# Editing a minibinder against a DUF3888 domain-containing protein

The target is a DUF3888 domain-containing protein from Paenibacillaceae, possibly a single domain of it.

Target sequence: MIYSKWAYGTVFVCTLLFAPQVSAATADLPCQRAILTLLAPEIQAQVGNYYKDKLTETPTFAPFLGGNRLEIESFSSHLDVVVTVIPYVGPHLSVGKDRMTFRIDNTGKVIAESYAHIEDINLPPNWKHIRK

Starting binder, 94 residues: SEEDAENLKYLLEHIGYAAEYLKVVKELKENGGSEEEINKHRKELKKIFKFIKDLLKNNKFLDPYKDQVKKLRKIFKELFGKDPDDPDDDDDDQ

Predicted starting complex, target first:
Amino acid sequence: MIYSKWAYGTVFVCTLLFAPQVSAATADLPCQRAILTLLAPEIQAQVGNYYKDKLTETPTFAPFLGGNRLEIESFSSHLDVVVTVIPYVGPHLSVGKDRMTFRIDNTGKVIAESYAHIEDINLPPNWKHIRK
Amino acid sequence: SEEDAENLKYLLEHIGYAAEYLKVVKELKENGGSEEEINKHRKELKKIFKFIKDLLKNNKFLDPYKDQVKKLRKIFKELFGKDPDDPDDDDDDQ
């Protein structure tokens, strides 16, 4: 009998205190594809800027192919969207693995916040000339 | 050999890429997608098929995959009316 009243109040308060913003989580596959596709111009701009002095041609990515990762953290004022892609050149030869963060505010404005080059991916011998 | 394992990996990856691009083009054609997007994917596919062709030419142990590649090339021809190796009539507009 005593526990029902206090347990109800305690659980409600703890639930409210432990109802955090959505932590950085991988979106469902269709939602991931949609967000990657909508961000594709912004992602391409960041990839192009990083590689412009490293490769003899500009790499791209494909939001509809596998190998991309998306993590989203929700705040009251914005979303932080962390995207990991594997850019490629020529006949789809991977050149690296790169992570970038976009901030999307509640008005839909997208700001590129950070870019991290995670690793280089080796090219086959007849394509090594692509690297500067 | 290590080189043979690496070339097999490239072949399998690019067979997969070709299959996905062909699926995308087929859906774009069926759903009235833009000709610009279709042409972009056609150009990507041509590069991928050339890379696959060179792998098969230079690596006889990959011959068992020739039939699978031939099936993908047939789908390309069905979608575009030309073999992937055929030159573009309009000299690559770019």
């Amino acid at each position: 009998m005593i526990y029902s009243k206090w347990a109800y109040g305690t659980v409600f308060v703890c639930t409210l205190l432990f109802a955090p913003q959505v932590s950085a989580a991988t979106a469902d596959l269709p939602c991931q594809r949609a967000i990657l596709t909508l961000l594709a111009p912004e992602i391409q701009a960041q990839v192009g800027n990083y590689y412009k002095d490293k490769l003899t041609e500009t790499p791209t990515f494909a939001p509809f192919l596998g190998g991309n990762r998306l993590e989203i953290e929700s705040f009251s004022s914005h979303l932080d969207v962390v995207v990991t892609v594997i850019p490629y050149v020529g006949p789809h030869l991977s050149v690296g693995k790169d992570r970038m963060t976009f901030r999307i505010d509640n008005t839909g404005k997208v700001i590129a916040e950070s870019y991290a080059h995670i690793e280089d991916i080796n090219l086959p011998p007849n394509w090594k000339h692509i690297r500067k | 050999s290590e080189e043979d394992a690496e070339n097999l990996k490239y072949l399998l990856e690019h067979i997969g890429y070709a299959a996905e691009y062909l699926k995308v083009v087929k859906e774009l054609k069926e759903n009235g997608g833009s000709e610009e997007e279709i042409n972009k994917h056609r150009k990507e596919l041509k590069k991928i098929f050339k890379f696959i062709k060179d792998l098969l030419k230079n690596n006889k142990f990959l011959d068992p995959y020739k039939d699978q590649v031939k099936k993908l090339r047939k789908i390309f021809k069905e979608l575009f009316g030309k073999d992937p190796d055929d030159p573009d009539d309009d000299d690559d507009d770019q």

The site lies in the target's loops and includes Phe64 and Leu65, a stretch from Tyr88 to Ser94, and the surroundings of Pro124. These offer rings and aliphatic surfaces for packing, and backbone groups for hydrogen bonding. The binder faces them with its first two helices.

All structures and outcomes here come from computational predictions of the interface, not from measurement. Each candidate is compared with the parent sequence, the best design so far, and edited residues always belong to the binder.

## p.Tyr17Phe and p.Phe51Pro

Tyr17 in helix 1 rests against target His92, while Phe51 in helix 2 covers target Pro91, Leu93 and Pro124. With both edits, predicted affinity decreases sharply, and no reliable binding arrangement emerges. Proline probably disrupts the helix as well as removing an aromatic surface, although the edits are not tested separately.

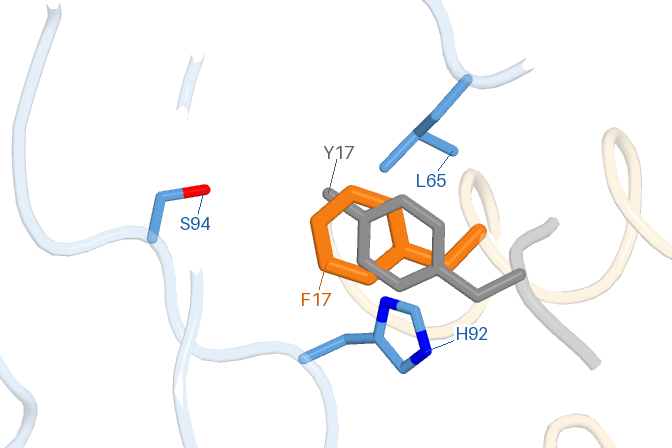
Close-up of p.Tyr17Phe, with the old side chain gray, the new one orange, and target Leu65, His92 and Ser94 blue. The close-ups each come from a single predicted structure, whose polar contacts are dashed; the text follows the consensus of the predictions, so the two can differ.

## p.Lys70Gln

Lys70, in helix 3, has no consistent contact with the target. The candidate scores about level with the parent sequence and is not kept. Glutamine finds no partner either, so the charge here seems to matter little.

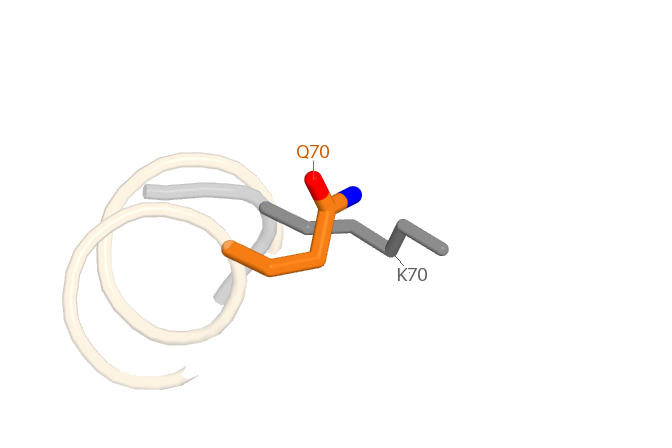
The p.Lys70Gln edit, with no target residue near enough to draw.

## p.Gln94Asn

This edit shortens the binder's last residue, which lies in a loop without lasting target contact. Predicted affinity is essentially unchanged, and the parent sequence stays. Asparagine is likewise unengaged, which plausibly explains the result.

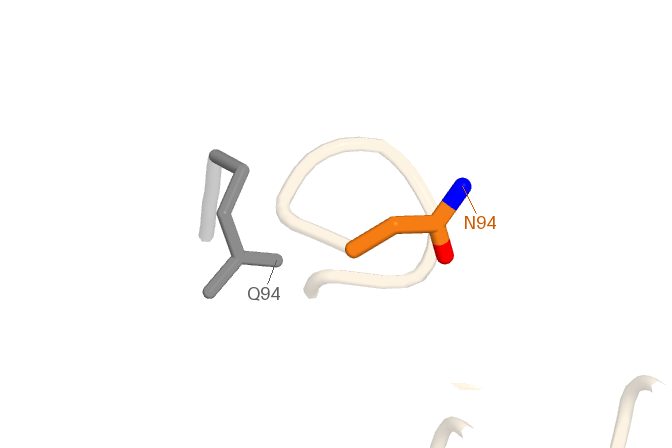
The p.Gln94Asn edit, with the old binder overlaid on the new pose and no target residue in range.

## p.Glu44Met

Glu44 in helix 2 only grazes target Tyr88 and Gly90. With methionine there, the modelled interaction gets stronger, and this candidate becomes the parent sequence. Met44 nestles against target Tyr88 and Pro91, while binder Tyr21 gains packing and a hydrogen bond with target His92. A flexible, nonpolar side chain probably suits these rings better than a carboxylate, which is costly to remove from water.

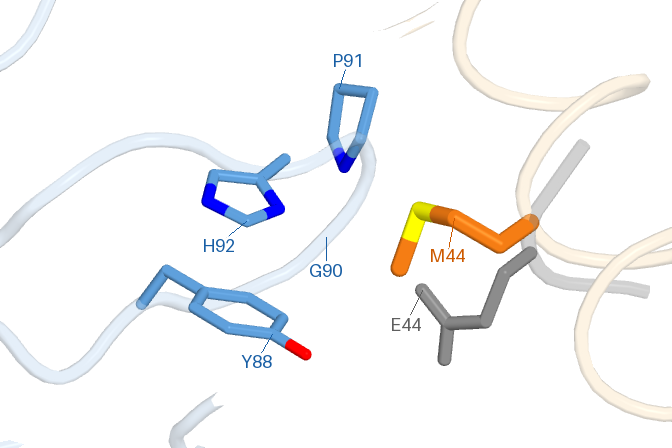
The p.Glu44Met edit beside target Tyr88, Gly90, Pro91 and His92.

## p.Tyr21His

Tyr21 in helix 1 touches target Phe64, Leu65 and His92, and hydrogen-bonds to Tyr88 and His92. The histidine candidate scores below the parent sequence. His21 retains only the Phe64 contact, suggesting that its smaller ring cannot bridge the same loops.

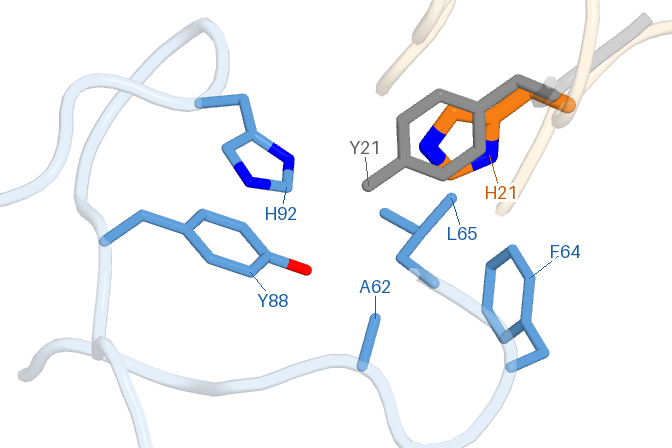
The p.Tyr21His edit among target Ala62, Phe64, Leu65, Tyr88 and His92.

## p.Tyr21Ser and p.His41Met

The same tyrosine now changes together with His41, a helix 2 residue that leans on target Phe64. Predicted affinity decreases greatly. Met41 still reaches Phe64, but Ser21 holds no stable contact and the binder shifts. Losing the tyrosine is the likelier cause, though the methionine may contribute.

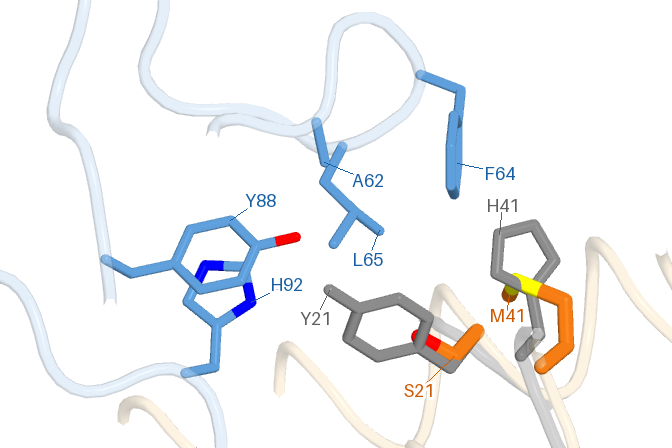
The p.Tyr21Ser and p.His41Met edits with target Ala62, Phe64, Leu65, Tyr88 and His92.

## p.His14Tyr, p.Tyr17Leu and p.Val24Ile

Along helix 1, His14 hydrogen-bonds to the backbone of target Pro91 and His92, Tyr17 meets target His92, and Val24 meets target Phe64. This combination scores far below the parent sequence.

Tyr14 both hydrogen-bonds to and lies against the target from Pro91 to Leu93, and Leu17 and Ile24 keep the old partners. Binder Tyr21 loses its hydrogen bond to target Tyr88, but the contacts do not readily explain so large a fall.

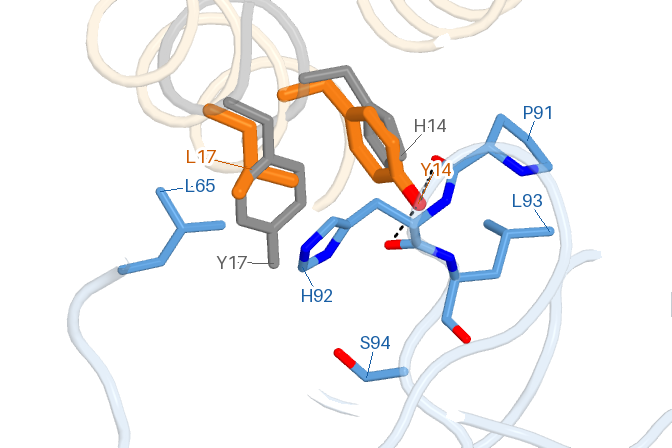
The p.His14Tyr and p.Tyr17Leu edits near target Leu65, Pro91, His92, Leu93 and Ser94.

## p.Tyr10Lys

In the parent sequence, Tyr10 of helix 1 lies on target Pro124 and hydrogen-bonds to the backbone of target Asn122. The modelled interaction gets much weaker with lysine, which merely brushes target Ile121 and Asn122. A flexible, charged chain is probably a poor substitute for a flat ring against proline.

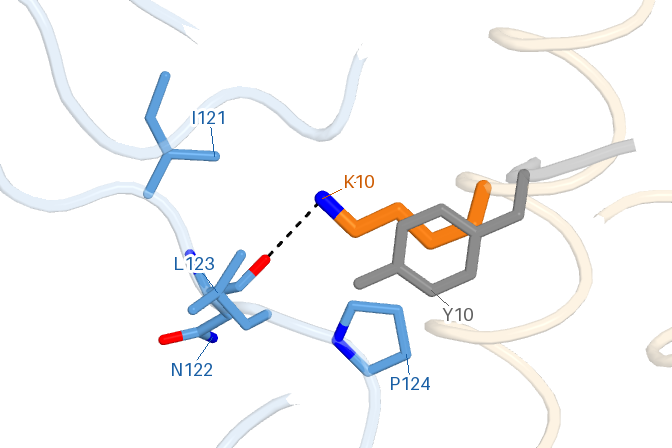
The p.Tyr10Lys edit beside target Ile121, Asn122, Leu123 and Pro124.

## p.Ala5Glu, p.His14Met and p.Tyr21Ala

Within helix 1, Ala5 has no regular partner, His14 bonds to the target backbone, and Tyr21 spans target Phe64, Leu65, Tyr88 and His92. Predicted affinity decreases steeply, and the binder can no longer be placed with confidence. Removing the hydrogen-bonding rings of His14 and Tyr21 together plausibly undermines the interface, but no single edit can be blamed.

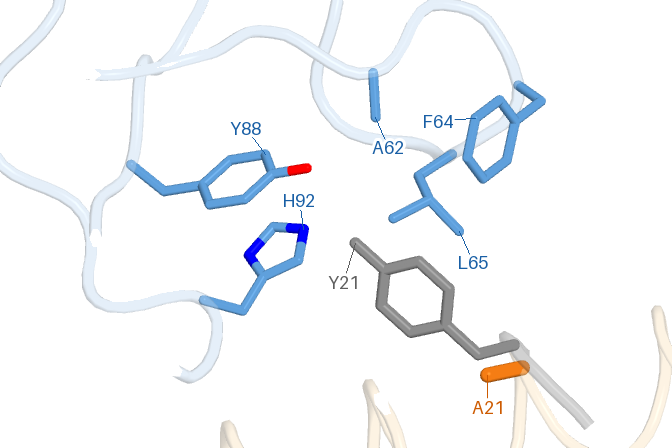
The p.Tyr21Ala edit with target Ala62, Phe64, Leu65, Tyr88 and His92.

## p.Tyr10Glu

Glutamate replaces the tyrosine that contacts target Asn122 and Pro124. The result scores far below the parent sequence. Glu10 makes no persistent contact, and the binder moves. Since either charge fares badly here, the likely problem is the exchange of a largely nonpolar ring for a group that prefers water.

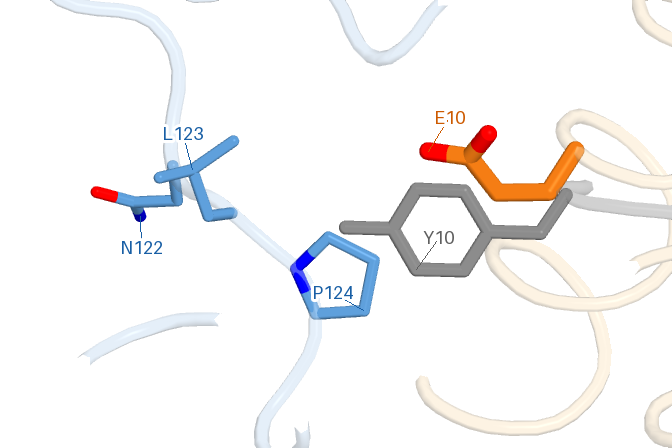
The p.Tyr10Glu edit near target Asn122, Leu123 and Pro124.

## p.Glu20Trp and p.Lys47Tyr

Glu20 in helix 1 touches target Leu65, and Lys47 in helix 2 touches target Pro91. When both become aromatic, the modelled interaction gets weaker.

Trp20 adds packing and a backbone hydrogen bond at target Phe64, and Tyr47 extends to target Gly90 and Trp127. Binder Tyr21, however, loses its bond to target Tyr88. The added bulk may disturb the neighboring fit, though the contacts leave the cause uncertain.

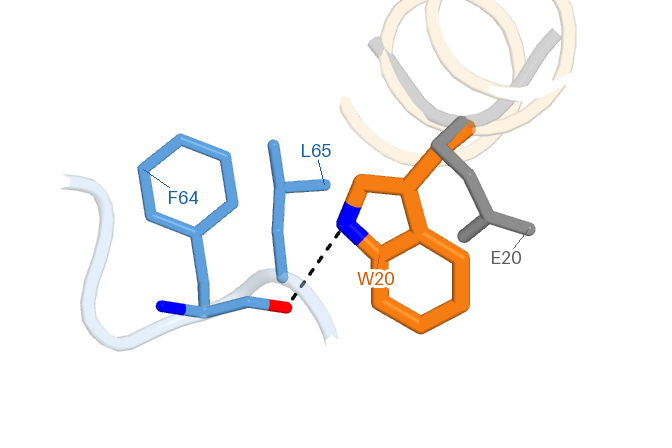
The p.Glu20Trp edit beside target Phe64 and Leu65.

## p.Tyr10Val

Here a small, branched side chain replaces the ring resting on target Pro124. Predicted affinity decreases, though less than with lysine or glutamate. Val10 has no stable hold on the target, suggesting that nonpolar character is insufficient without reach.

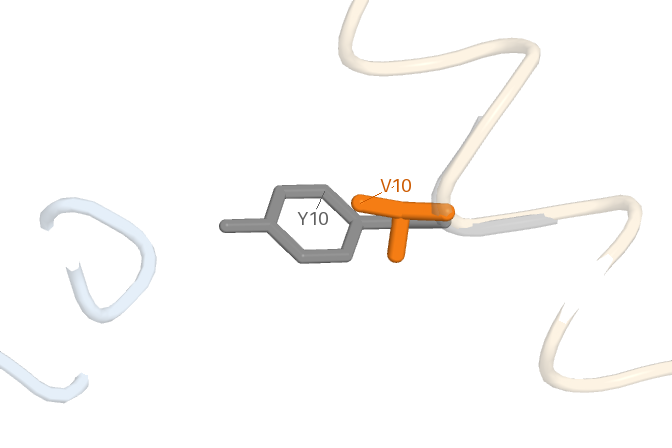
The p.Tyr10Val edit, with the old binder overlaid on the new pose and no target residue close enough to show.

## p.His41Phe and p.Ile48Leu

In helix 2, His41 contacts target Phe64 and Ile48 contacts target Pro91. The candidate roughly matches the parent sequence, which is retained. Both replacements keep those partners, although binder Tyr21 stops packing against target His92. These positions appear to tolerate side chains of similar size, at least in combination.

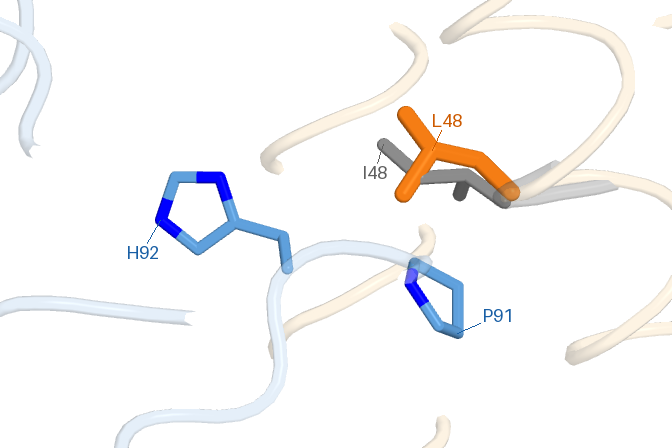
The p.Ile48Leu edit with target Pro91 and His92.

## p.Glu20His, p.Ile48Val and p.Phe51Tyr

Before editing, Glu20 meets target Leu65, Ile48 meets target Pro91, and Phe51 spans target Pro91, Leu93 and Pro124. The modelled interaction gets far weaker.

His20 gains packing and a backbone hydrogen bond at target Phe64, and Val48 keeps its partner, but Tyr51 loses target Pro124. Binder Tyr21 also loses its bond to target Tyr88 and its packing against His92. A hydroxyl may be unwelcome in the nonpolar surroundings of position 51, although that edit is not isolated.

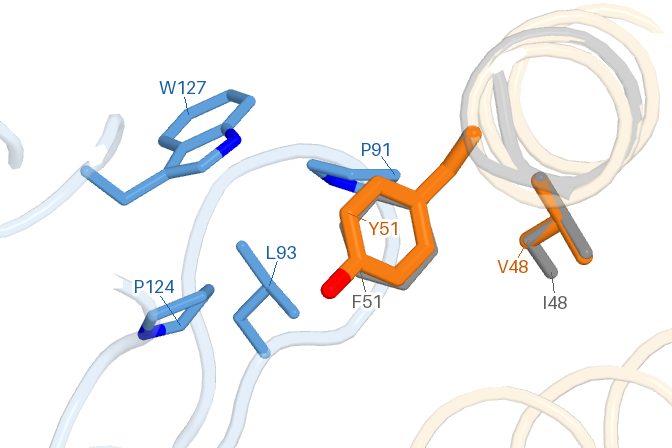
The p.Phe51Tyr and p.Ile48Val edits near target Pro91, Leu93, Pro124 and Trp127, with the old binder overlaid on the new pose.

## p.Val24Leu and p.Glu27Asp

Both edits fall in helix 1, where Val24 touches target Phe64 and Glu27 has no consistent partner. Predicted affinity increases, and both pass into the parent sequence.

Leu24 still meets Phe64, Asp27 stays unengaged, and the binder repositions. Leucine's longer reach may improve the fit, but the gain belongs to the pair. Binder Tyr21 loses its bond to target Tyr88 here too, so that loss alone is unlikely to explain the earlier declines.

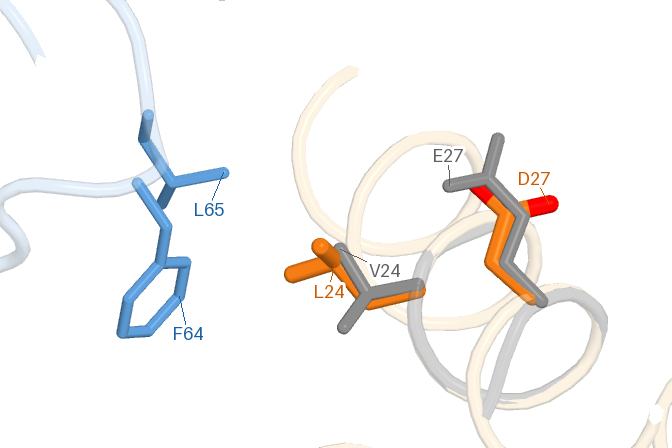
The p.Val24Leu and p.Glu27Asp edits with target Phe64 and Leu65, the old binder overlaid on the new pose.

## p.Gly16Ile, p.Tyr17Gln and p.Gln68Ile

Tyr17 rests on target His92, whereas Gly16 in helix 1 and Gln68 in helix 3 lack regular target contacts. This candidate scores far below the parent sequence. Gln17 keeps touching His92 and adds a hydrogen bond to its backbone, neither isoleucine engages, and the pose changes. The new bond may not repay the loss of aromatic packing, or the isoleucines may perturb the binder itself.

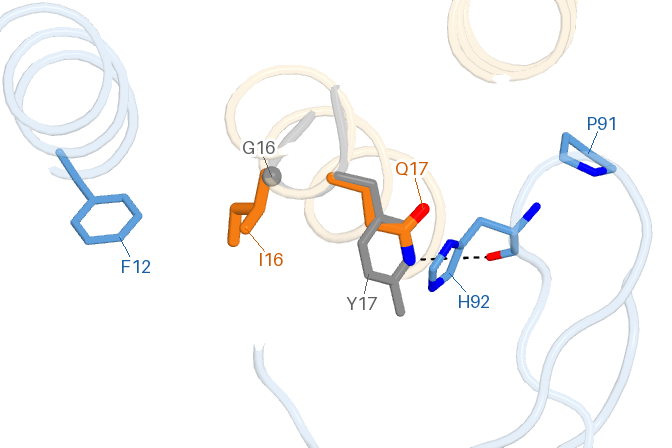
The p.Tyr17Gln and p.Gly16Ile edits with target Phe12, Pro91 and His92, the old binder overlaid on the new pose.

## p.Tyr10Trp, p.Leu28Gly and p.Glu35Ala

Tyr10 contacts target Asn122 and Pro124, while Leu28 in helix 1 and Glu35 in helix 2 have no lasting target partners. The modelled interaction gets stronger, and all three edits are kept.

Trp10 gives up the backbone hydrogen bond but spreads across target Leu123, Pro124 and Pro125. The binder shifts, and its Glu6 gains a hydrogen bond to target Asn122. Gly28 and Ala35 remain out of contact, so the broader ring is a plausible, though unproven, source of the gain.

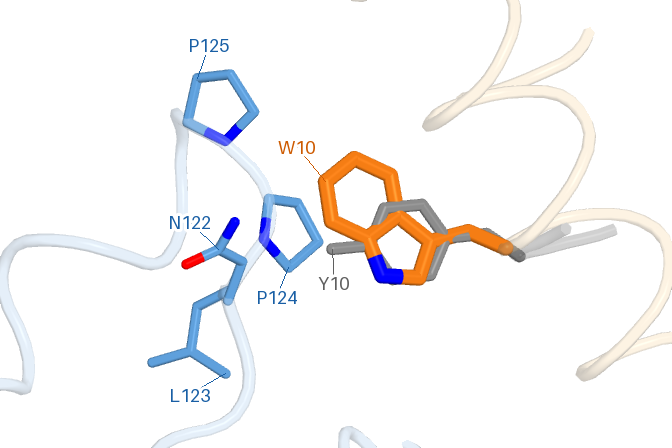
The p.Tyr10Trp edit beside target Asn122, Leu123, Pro124 and Pro125.

## The edits combined

The best design carries p.Tyr10Trp, p.Val24Leu, p.Glu27Asp, p.Leu28Gly, p.Glu35Ala and p.Glu44Met. It scores far above the starting binder, and its interface is predicted with confidence.

Final sequence: SEEDAENLKWLLEHIGYAAEYLKLVKDGKENGGSAEEINKHRKMLKKIFKFIKDLLKNNKFLDPYKDQVKKLRKIFKELFGKDPDDPDDDDDDQ

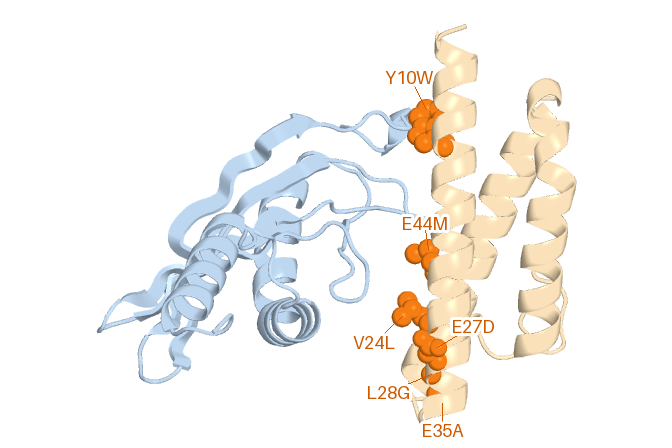
The final complex, with the target pale blue, the binder pale orange, and side chains that differ from the start as orange spheres.

## What this target wants from a binder

The predictions favor aromatic and nonpolar side chains fitted against the target's loops. On binder helix 1, that means a broad ring at position 10 for target Pro124 and its neighbors, tyrosine at 21 for target Leu65 and His92, and an aliphatic residue such as leucine at 24 for target Phe64. The best design also keeps His14, which bonds to the target backbone, and Tyr17, which rests on target His92, though neither is edited alone.

On binder helix 2, the predictions favor methionine over glutamate at 44 and retain an aliphatic residue at 48 and phenylalanine at 51, all gathered around target Pro91.

They disfavor charged or small residues at binder position 10 and smaller replacements for Tyr21. Combinations that put proline or tyrosine at 51, or an aromatic ring at 20, also fare poorly. Extra contacts and hydrogen bonds are not enough in themselves, since several candidates gain them and still lose predicted affinity.